# Fitting an antibody to a YdgH/BhsA/McbA-like domain

The binder covers a long strand, the strands beside it and part of a helix on a YdgH/BhsA/McbA-like domain-containing protein from Thorsellia anophelis. Every structure and outcome here comes from computation, not measurement.

Target: MNFFKIGLVMALTFMFSSVWAAELVEVQNGQRIGSIVESSHNGIEEGLARIAIQADEMGGKSYRITGINDNENGSFNIFAEVYR

Starting antibody Fv: VH: QVQLVQSGAEVKKPGSSVKVSCKASGGNFSNGPLGWVRQAPGQGLEWVGSVMPFNGSTNYARKFQGRVTITADKSSNIAYMELTSLRFEDTAVYYCAREPYQKSGGSTIYYPNSLAVWGQGTTVTVSS VL: QSALTQPPSASGSPGQSVTISCTGTYNNIGNDNYVSWYQQHAGKVPKLMIFEDNKRPSGVPDRFSGSKSGNTASLTVSGLQAEDEADYYCSSSDYSDNELVFGGGTKLTVL

Folding the sequences together gives this model.
């Protein structure tokens, strides 16, 4: 979940606050409640989507992608930190 | 499931250095932090620092800042802790340890600020 | 200064409950940082008993429970057994969430 532009922040913030999506961020913005390593065999986009779901399931408010490793066999390991 | 095997006991003189190794087996060495904790004879546990093997980033307890270097070699699955300018007070058992984790589908989740898997410990004795 | 304070000893008879306290400051436990508890038998490596305040790793009996309120965390051992005789350590992180700090330990004696 990416960010909304300033002109709609308050109204859309309340509407999206009822959604289960943790916000993807570029910097740590809370206490770390865990980290995720996702092995993705069907492209990076699928792995990123699974991380967003897992961050929500952990009760995260936000998460940050901390690294992506190409295993050179068609799979990737994707690293994330999850914050509250 | 993951095991941590440490190098053998060391006897060192004051002012020297020691480098303790910790080899991880049966797991994803790169995927979570590896911490170091020491215990002096008859004393409690004391956190020394940690490394994230994926990117080499470290956190050191303030007490050890400037004397400790913690590293990880992803190719060998070995982490190291080097402590320099040894003093008699550095006599302790040094443990490596890793966070608890849980697998959930294709994901592995690591839980912070706790240590579930422990090495057997390495006794370092600083003696004249 | 010591970050986390534990009583140096605690005792109980078999079948009783014992609670061990761990008191920090607003920089650690009072900042709602997670608390963990470790059991260490003499000559053995520490074993994680509680993490994230009140969660038990697989294999830890449910007679071990953790709680946290304000600056203080508690480990309660119910149905005390002889094998529970050990040293117990609490831990939390500092305000930066980058360093672990330990309590001084509590020697639990089973009478």
């Amino acid at each position: 979940m990416n960010f909304f532009k300033i002109g709609l922040v308050m109204a859309l913030t309340f509407m999206f606050s009822s959604v289960w999506a943790a916000e993807l961020v570029e910097v740590q913005n809370g206490q770390r409640i865990g980290s995720i390593v996702e092995s993705s065999h069907n492209g990076i986009e699928e792995g990123l989507a699974r991380i967003a779901i897992q961050a929500d399931e952990m009760g995260g408010k936000s998460y940050r992608i901390t690294g992506i490793n190409d295993n050179e066999n068609g799979s990737f390991n994707i690293f994330a930190e999850v914050y509250r | 499931q993951v095991q941590l095997v440490q190098s053998g006991a060391e006897v060192k003189k004051p002012g020297s250095s020691v480098k303790v190794s910790c080899k991880a087996s049966g797991g994803n060495f790169s995927n979570g932090p590896l911490g170091w904790v020491r215990q002096a004879p008859g004393q409690g546990l004391e956190w020394v620092g940690s490394v994230m093997p994926f990117n080499g980033s470290t956190n050191y307890a303030r007490k050890f800042q400037g004397r400790v270097t913690i590293t990880a070699d992803k190719s060998s699955n070995i982490a190291y802790m080097e402590l320099t300018s040894l003093r008699f007070e550095d006599t302790a058992v040094y443990y490596c340890a890793r966070e608890p984790y849980q697998k959930s589908g294709g994901s592995t989740i690591y839980y912070p600020n706790s240590l579930a898997v422990w090495g057997q410990g390495t006794t370092v004795t600083v003696s004249s | 200064q010591s970050a986390l304070t534990q009583p140096p000893s605690a005792s109980g008879s078999p079948g009783q409950s014992v609670t061990i306290s761990c008191t920090g400051t607003y920089n650690n436990i009072g900042n709602d940082n997670y608390v963990s508890w470790y059991q260490q038998h003499a000559g053995k490596v520490p074993k994680l008993m509680i993490f994230e305040d009140n969660k038990r790793p697989s294999g830890v009996p449910d007679r071990f429970s953790g709680s946290k309120s304000g600056n203080t965390a508690s480990l309660t051992v119910s149905g005390l057994q002889a094998e529970d005789e050990a040293d117990y350590y609490c831990s939390s992180s500092d305000y930066s969430d980058n360093e672990l700090v330990f309590g001084g330990g509590t020697k639990l004696t089973v009478l």

Numbering is sequential along each chain. Binder residues carry VH or VL, and all others belong to the target.

Initially, CDR-H3 runs along the target strand, forming backbone hydrogen bonds with S35, V37 and S39, while VH I109 rests against Q54 and M58 in the helix. CDR-H1 and CDR-H2 meet around F79, and CDR-L1 reaches Q31, I33 and R84. Each mutant is built on and compared with the incumbent, the best design so far.

## CDR-H1 and CDR-H3

After N to F at VH position 31 and P to D at VH position 112, how well does this binder bind?

Result: Probably about as well as before, so the incumbent stays. VH F31 adds N77 to its contacts with V37 and F79. VH D112 gains a salt bridge with R32 and a backbone hydrogen bond with I33. Losses elsewhere, including the bond from VH S104 to Q54, may offset these gains.

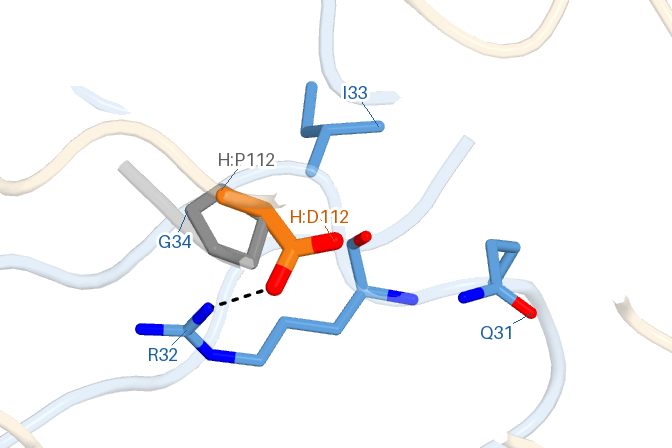
P to D at VH position 112 near target Q31, R32, I33 and G34, with the old side chain gray, the new orange and the target blue. Each close-up shows one of several predicted models, with close polar atoms joined by dashes; a bond that most other predictions lack is treated as absent in the text.

In which direction do N to V at VH position 31 and S to L at VH position 104 push binding?

Result: Downward, the prediction says. VH V31 still meets V37 and F79, but VH L104 has no hydroxyl to bond with Q54 and only grazes it. VL also loses contacts with I33 and R84.

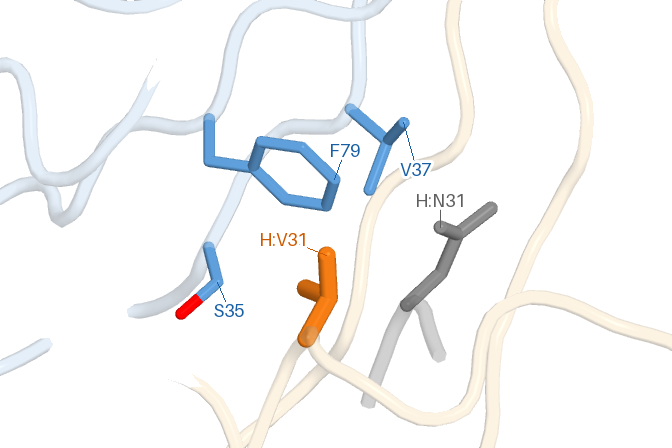
N to V at VH position 31, with target S35, V37 and F79.

Is binding better after S to Y at VH position 107 and Y to V at VH position 111, or not?

Result: No, it is predicted to be worse. VH Y107 lies against E38 and Q54 but gives up serine's hydrogen bond to E38, and VH S104 loses its bond to Q54. VH V111 drops a faint contact with I33. Added bulk apparently fails to repay the lost bonds.

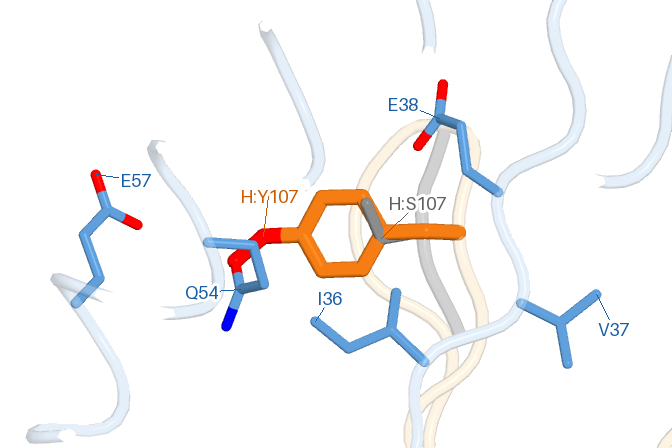
S to Y at VH position 107, with target I36, V37, E38, Q54 and E57.

What would you expect from N to R at VH position 31 with S to F at VH position 104?

Result: Expect much weaker binding. The old residues touched V37 and F79 and bonded to Q54, respectively. Either larger replacement might crowd its site, but the complex is too uncertain to tell.

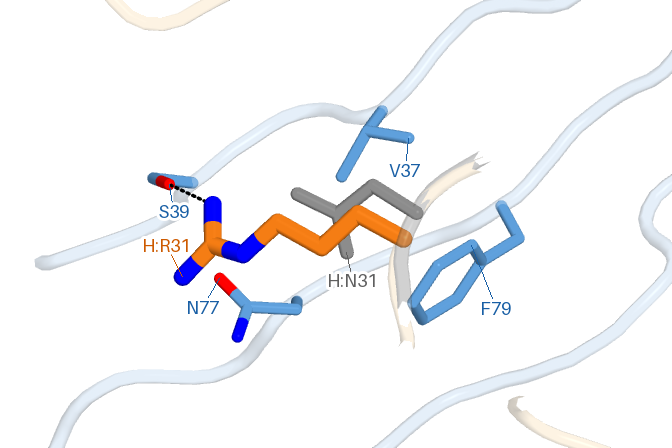
N to R at VH position 31, with target V37, S39, N77 and F79.

## The sheet face, the helix and the VL edge

Is the mutant with F to K at VH position 54 and I to Y at VH position 109 a poorer binder than the incumbent?

Result: Yes, far poorer in the prediction, with no reliable placement on the target. Lysine replaces a ring that covered G67, N69 and F79, while tyrosine enlarges the side chain against Q54 and M58. Either could spoil a close fit.

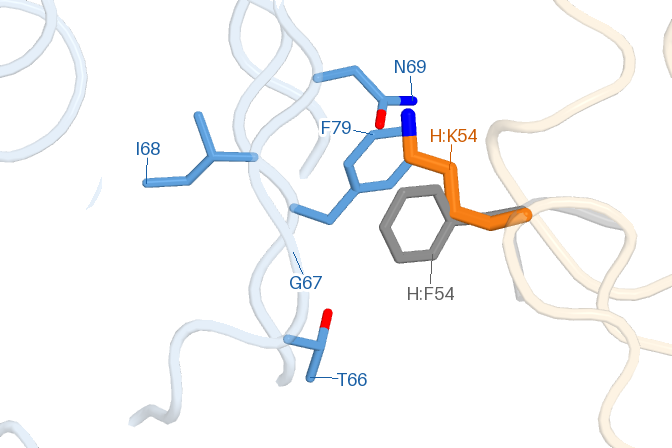
F to K at VH position 54, laid onto the earlier pose, with target T66, G67, I68, N69 and F79.

After S to G at VH position 107 and D to E at VL position 97, how well does this binder bind?

Result: Probably less well than before. VH G107 still bonds to E38, but through its backbone, and VL E97 loses a light touch on Q31 and R32. Both tyrosine and glycine have now fallen short, hinting that serine's small hydroxyl suits E38, though neither came alone.

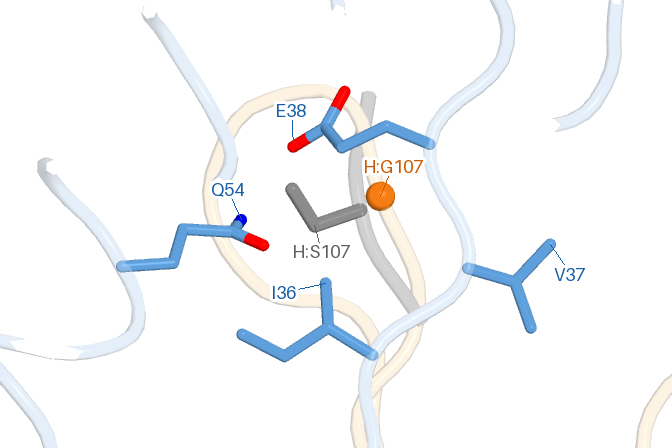
S to G at VH position 107, with target I36, V37, E38 and Q54.

Which way do S to K at VH position 30 and Y to I at VL position 34 push binding?

Result: Downward, as modelled. VH K30 trades a faint F79 contact for a hydrogen bond to N71. VL I34 keeps I33 but no longer lies against R84, which pairs with VL D53. An aromatic face may suit that arginine's flat tip better.

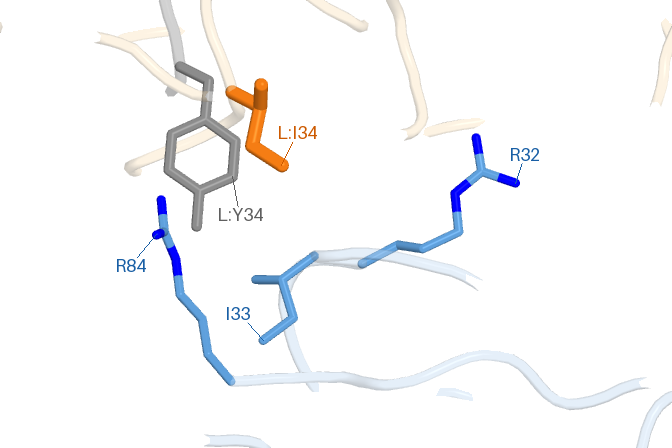
Y to I at VL position 34, with target R32, I33 and R84.

## The long strand and the loops beside it

Does binding improve after Y to L at VH position 110 and D to Y at VL position 97?

Result: No, it is predicted to be far worse, and the binding geometry becomes uncertain. VH Y110 had covered V37 and bonded to the S35 backbone, whereas VL D97 only brushed Q31 and R32. Losing the ring is a plausible cause, but so is the new bulk in VL.

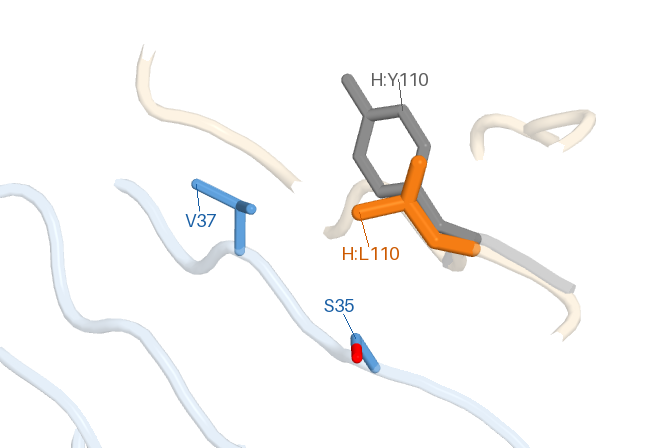
Y to L at VH position 110, with target S35 and V37.

What would you expect from P to A at VH position 33 with G to S at VH position 106?

Result: Expect stronger binding, and this mutant becomes the incumbent. VH S106 keeps the backbone bond with S39 and adds hydrogen bonds to E38 and R50. A hydroxyl can both donate and accept, which suits these opposite charges. VH position 33 makes no lasting contact either way, though it could act through loop shape.

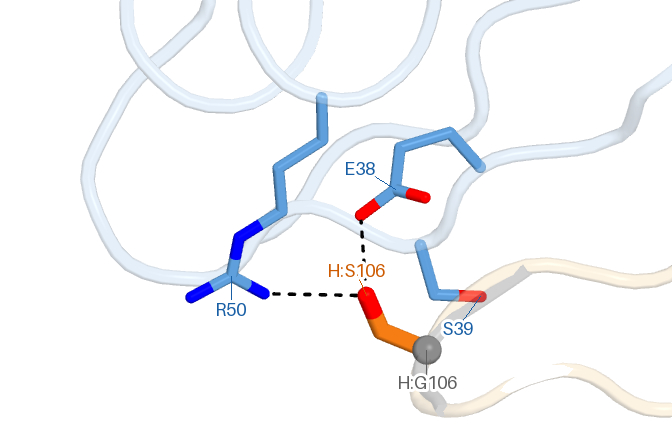
G to S at VH position 106, with target E38, S39 and R50.

Is the mutant with A to G at VH position 33 and N to T at VH position 55 a poorer binder than the incumbent?

Result: No, it is a better binder by prediction, and it takes over. Neither old residue had a steady contact. Now VH G33 grazes R32 and VH T55 rests on T66, as does VH F54, while VH M52 and VH E99 engage R32. This closer fit seems to outweigh lost VL bonds to Q31 and R84.

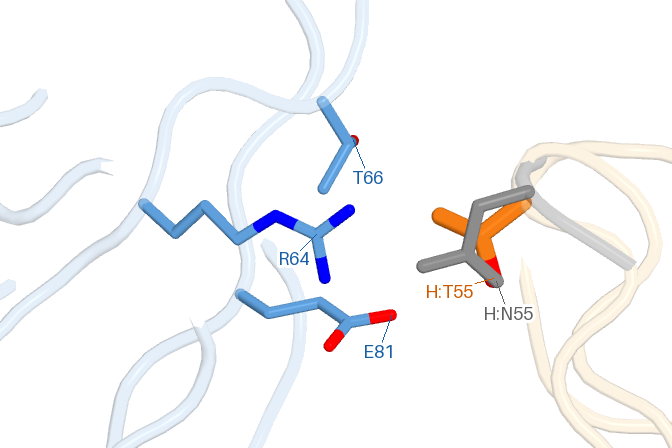
N to T at VH position 55, the old binder laid onto the new pose, with target R64, T66 and E81.

After G to S at VH position 33 and Y to W at VH position 110, how well does this binder bind?

Result: Probably far less well, and in a different pose. VH W110 sits on T66 and F79, having left V37 and the S35 backbone. VH S33 brushes T66 instead of R32. Together with the leucine mutant, this suggests that the strand site needs tyrosine's particular shape, although both had partner mutations.

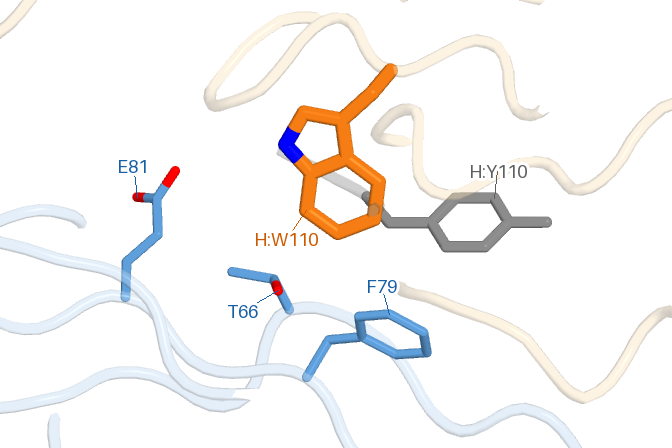
Y to W at VH position 110, the old binder laid onto the new pose, with target T66, F79 and E81.

## CDR-H3 between strand and helix

In which direction do I to S at VH position 109 and D to S at VL position 97 push binding?

Result: Steeply downward in the prediction, leaving no dependable pose. VH I109 had nestled among I36, Q54 and M58, a largely nonpolar spot that serine is probably too small and polar to fill. The mutant also removes VL D97, which in the incumbent bonds to Q31.

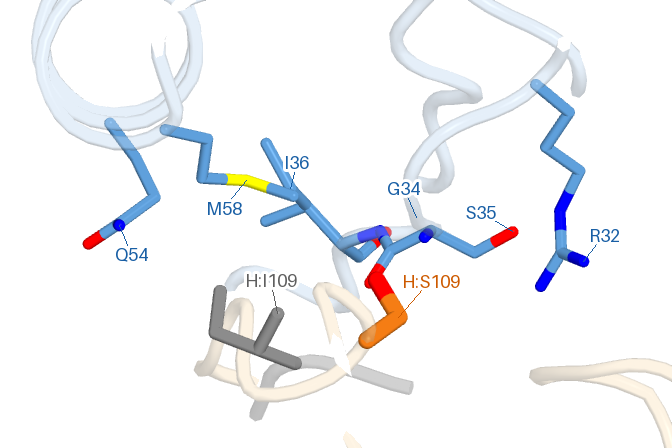
I to S at VH position 109, laid onto the earlier pose, with target R32, G34, S35, I36, Q54 and M58.

Is binding better after S to Y at VH position 106 and T to N at VH position 108, or not?

Result: No, it is computed to be far worse. Both backbone bonds, to S39 and V37, survive. However, VH Y106 merely leans on R50, losing serine's bonds to it and E38. VH N108 also lacks threonine's strand-favoring branched shape, which may add to the cost.

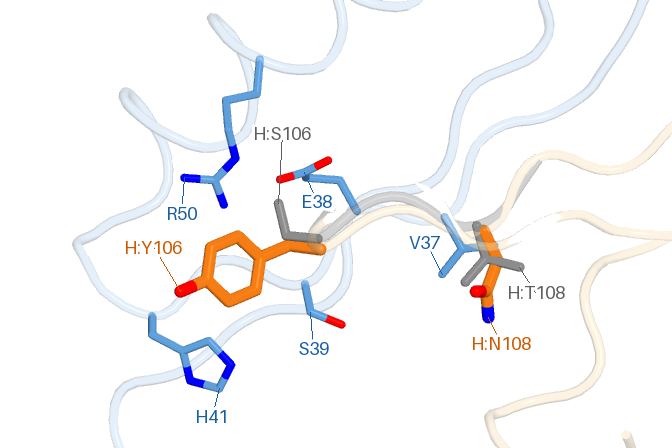
S to Y at VH position 106 and T to N at VH position 108, with target V37, E38, S39, H41 and R50.

What would you expect if F to K at VH position 54 and I to Y at VH position 109 were applied to the present incumbent?

Result: Expect much weaker binding, again without a trustworthy pose. Here VH F54 had covered T66, G67 and F79, and VH I109 had met I36, Q54 and M58. The intervening gains do not rescue this pair.

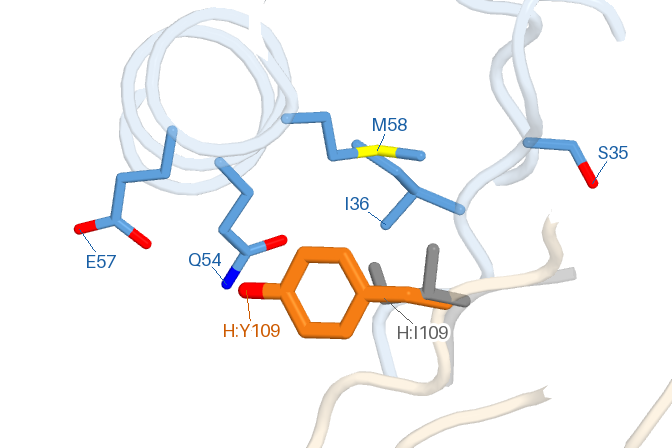
I to Y at VH position 109, with target S35, I36, Q54, E57 and M58.

## Around target R32 and I33

Is the mutant with P to G at VH position 112 a poorer binder than the incumbent?

Result: No, it is predicted to bind better, and it becomes the incumbent. Proline rested against R32 and I33 but has no backbone NH. Glycine has one and forms a backbone bond with I33. VH N113 now bonds to the R32 backbone, VL S93 bonds to Q31 and VL Y34 meets I33. Aspartate made the I33 bond earlier, in a double mutant with no net gain, so glycine's small size or flexibility may also matter.

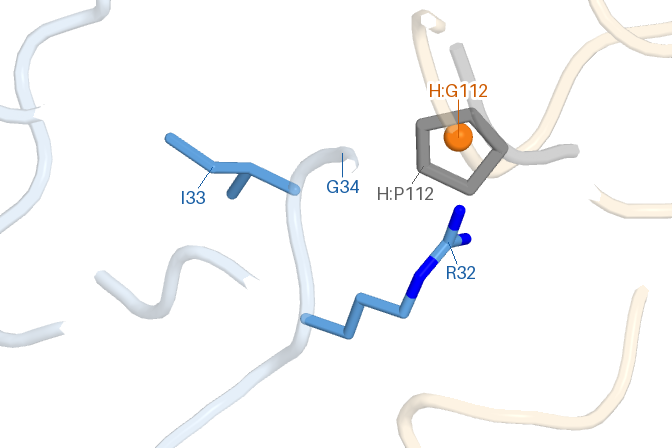
P to G at VH position 112, with target R32, I33 and G34.

After G to P at VH position 112 and D to E at VL position 97, how well does this binder bind?

Result: Probably less well than before. Proline returns to R32 and I33, and the backbone bond disappears along with the other contacts just gained. VL position 97 has no steady contact before or after, which points to proline as the likely cause.

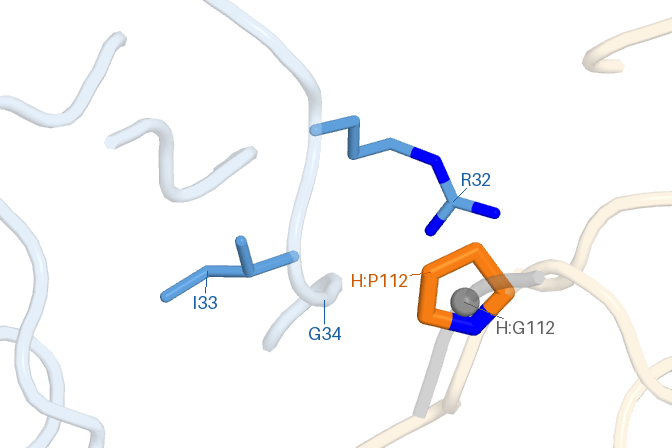
G to P at VH position 112, with target R32, I33 and G34.

Which way do G to A at VH position 33 and N to D at VL position 98 push binding?

Result: Nowhere much in the prediction, so the incumbent stays. VH A33 grazes R32 as glycine did, and VL position 98 still makes no lasting contact. This hints that the earlier joint gain owed more to VH T55 than to VH G33.

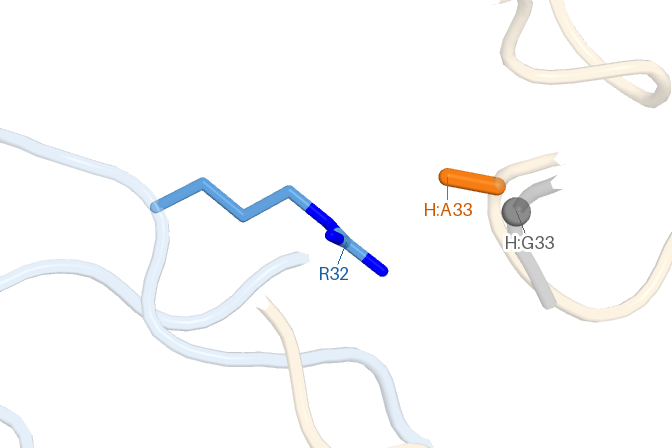
G to A at VH position 33, with target R32.

## What the predictions favor

The best design carries P to G at position 33, N to T at position 55, G to S at position 106 and P to G at position 112, all in VH. It is predicted to bind far better than the start, with a confidently modelled interface.

Best design: VH: QVQLVQSGAEVKKPGSSVKVSCKASGGNFSNGGLGWVRQAPGQGLEWVGSVMPFTGSTNYARKFQGRVTITADKSSNIAYMELTSLRFEDTAVYYCAREPYQKSGSSTIYYGNSLAVWGQGTTVTVSS VL: QSALTQPPSASGSPGQSVTISCTGTYNNIGNDNYVSWYQQHAGKVPKLMIFEDNKRPSGVPDRFSGSKSGNTASLTVSGLQAEDEADYYCSSSDYSDNELVFGGGTKLTVL

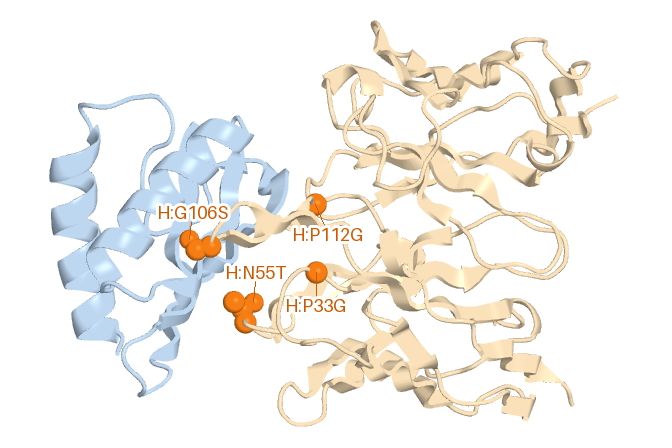
The whole final complex, target pale blue and binder pale orange, with side chains that differ from the start as orange spheres.

The predictions favor a CDR-H3 that pairs with the target strand, with VH positions 106, 108, 110 and 112 bonding to the backbones of S39, V37, S35 and I33. Glycine over proline at VH position 112 is the only gain isolated by a single mutation.

The remaining preferences are inferred from paired mutations. Small hydroxyls at VH positions 106 and 107 suit E38. VH I109 supplies a branched nonpolar group for I36, Q54 and M58, and VH Y110 a ring over V37. On the sheet, aromatic VH F54 and compact VH T55 cover the area around T66, while VL Y34 lies against I33 and R84. Acidic VH E99 and VL D32, neither of them varied, pair with R32 and R84.

The predictions argue against proline at VH position 112, bulky rings at VH positions 104, 106 and 107, and replacing VH F54, VH I109 or VH Y110.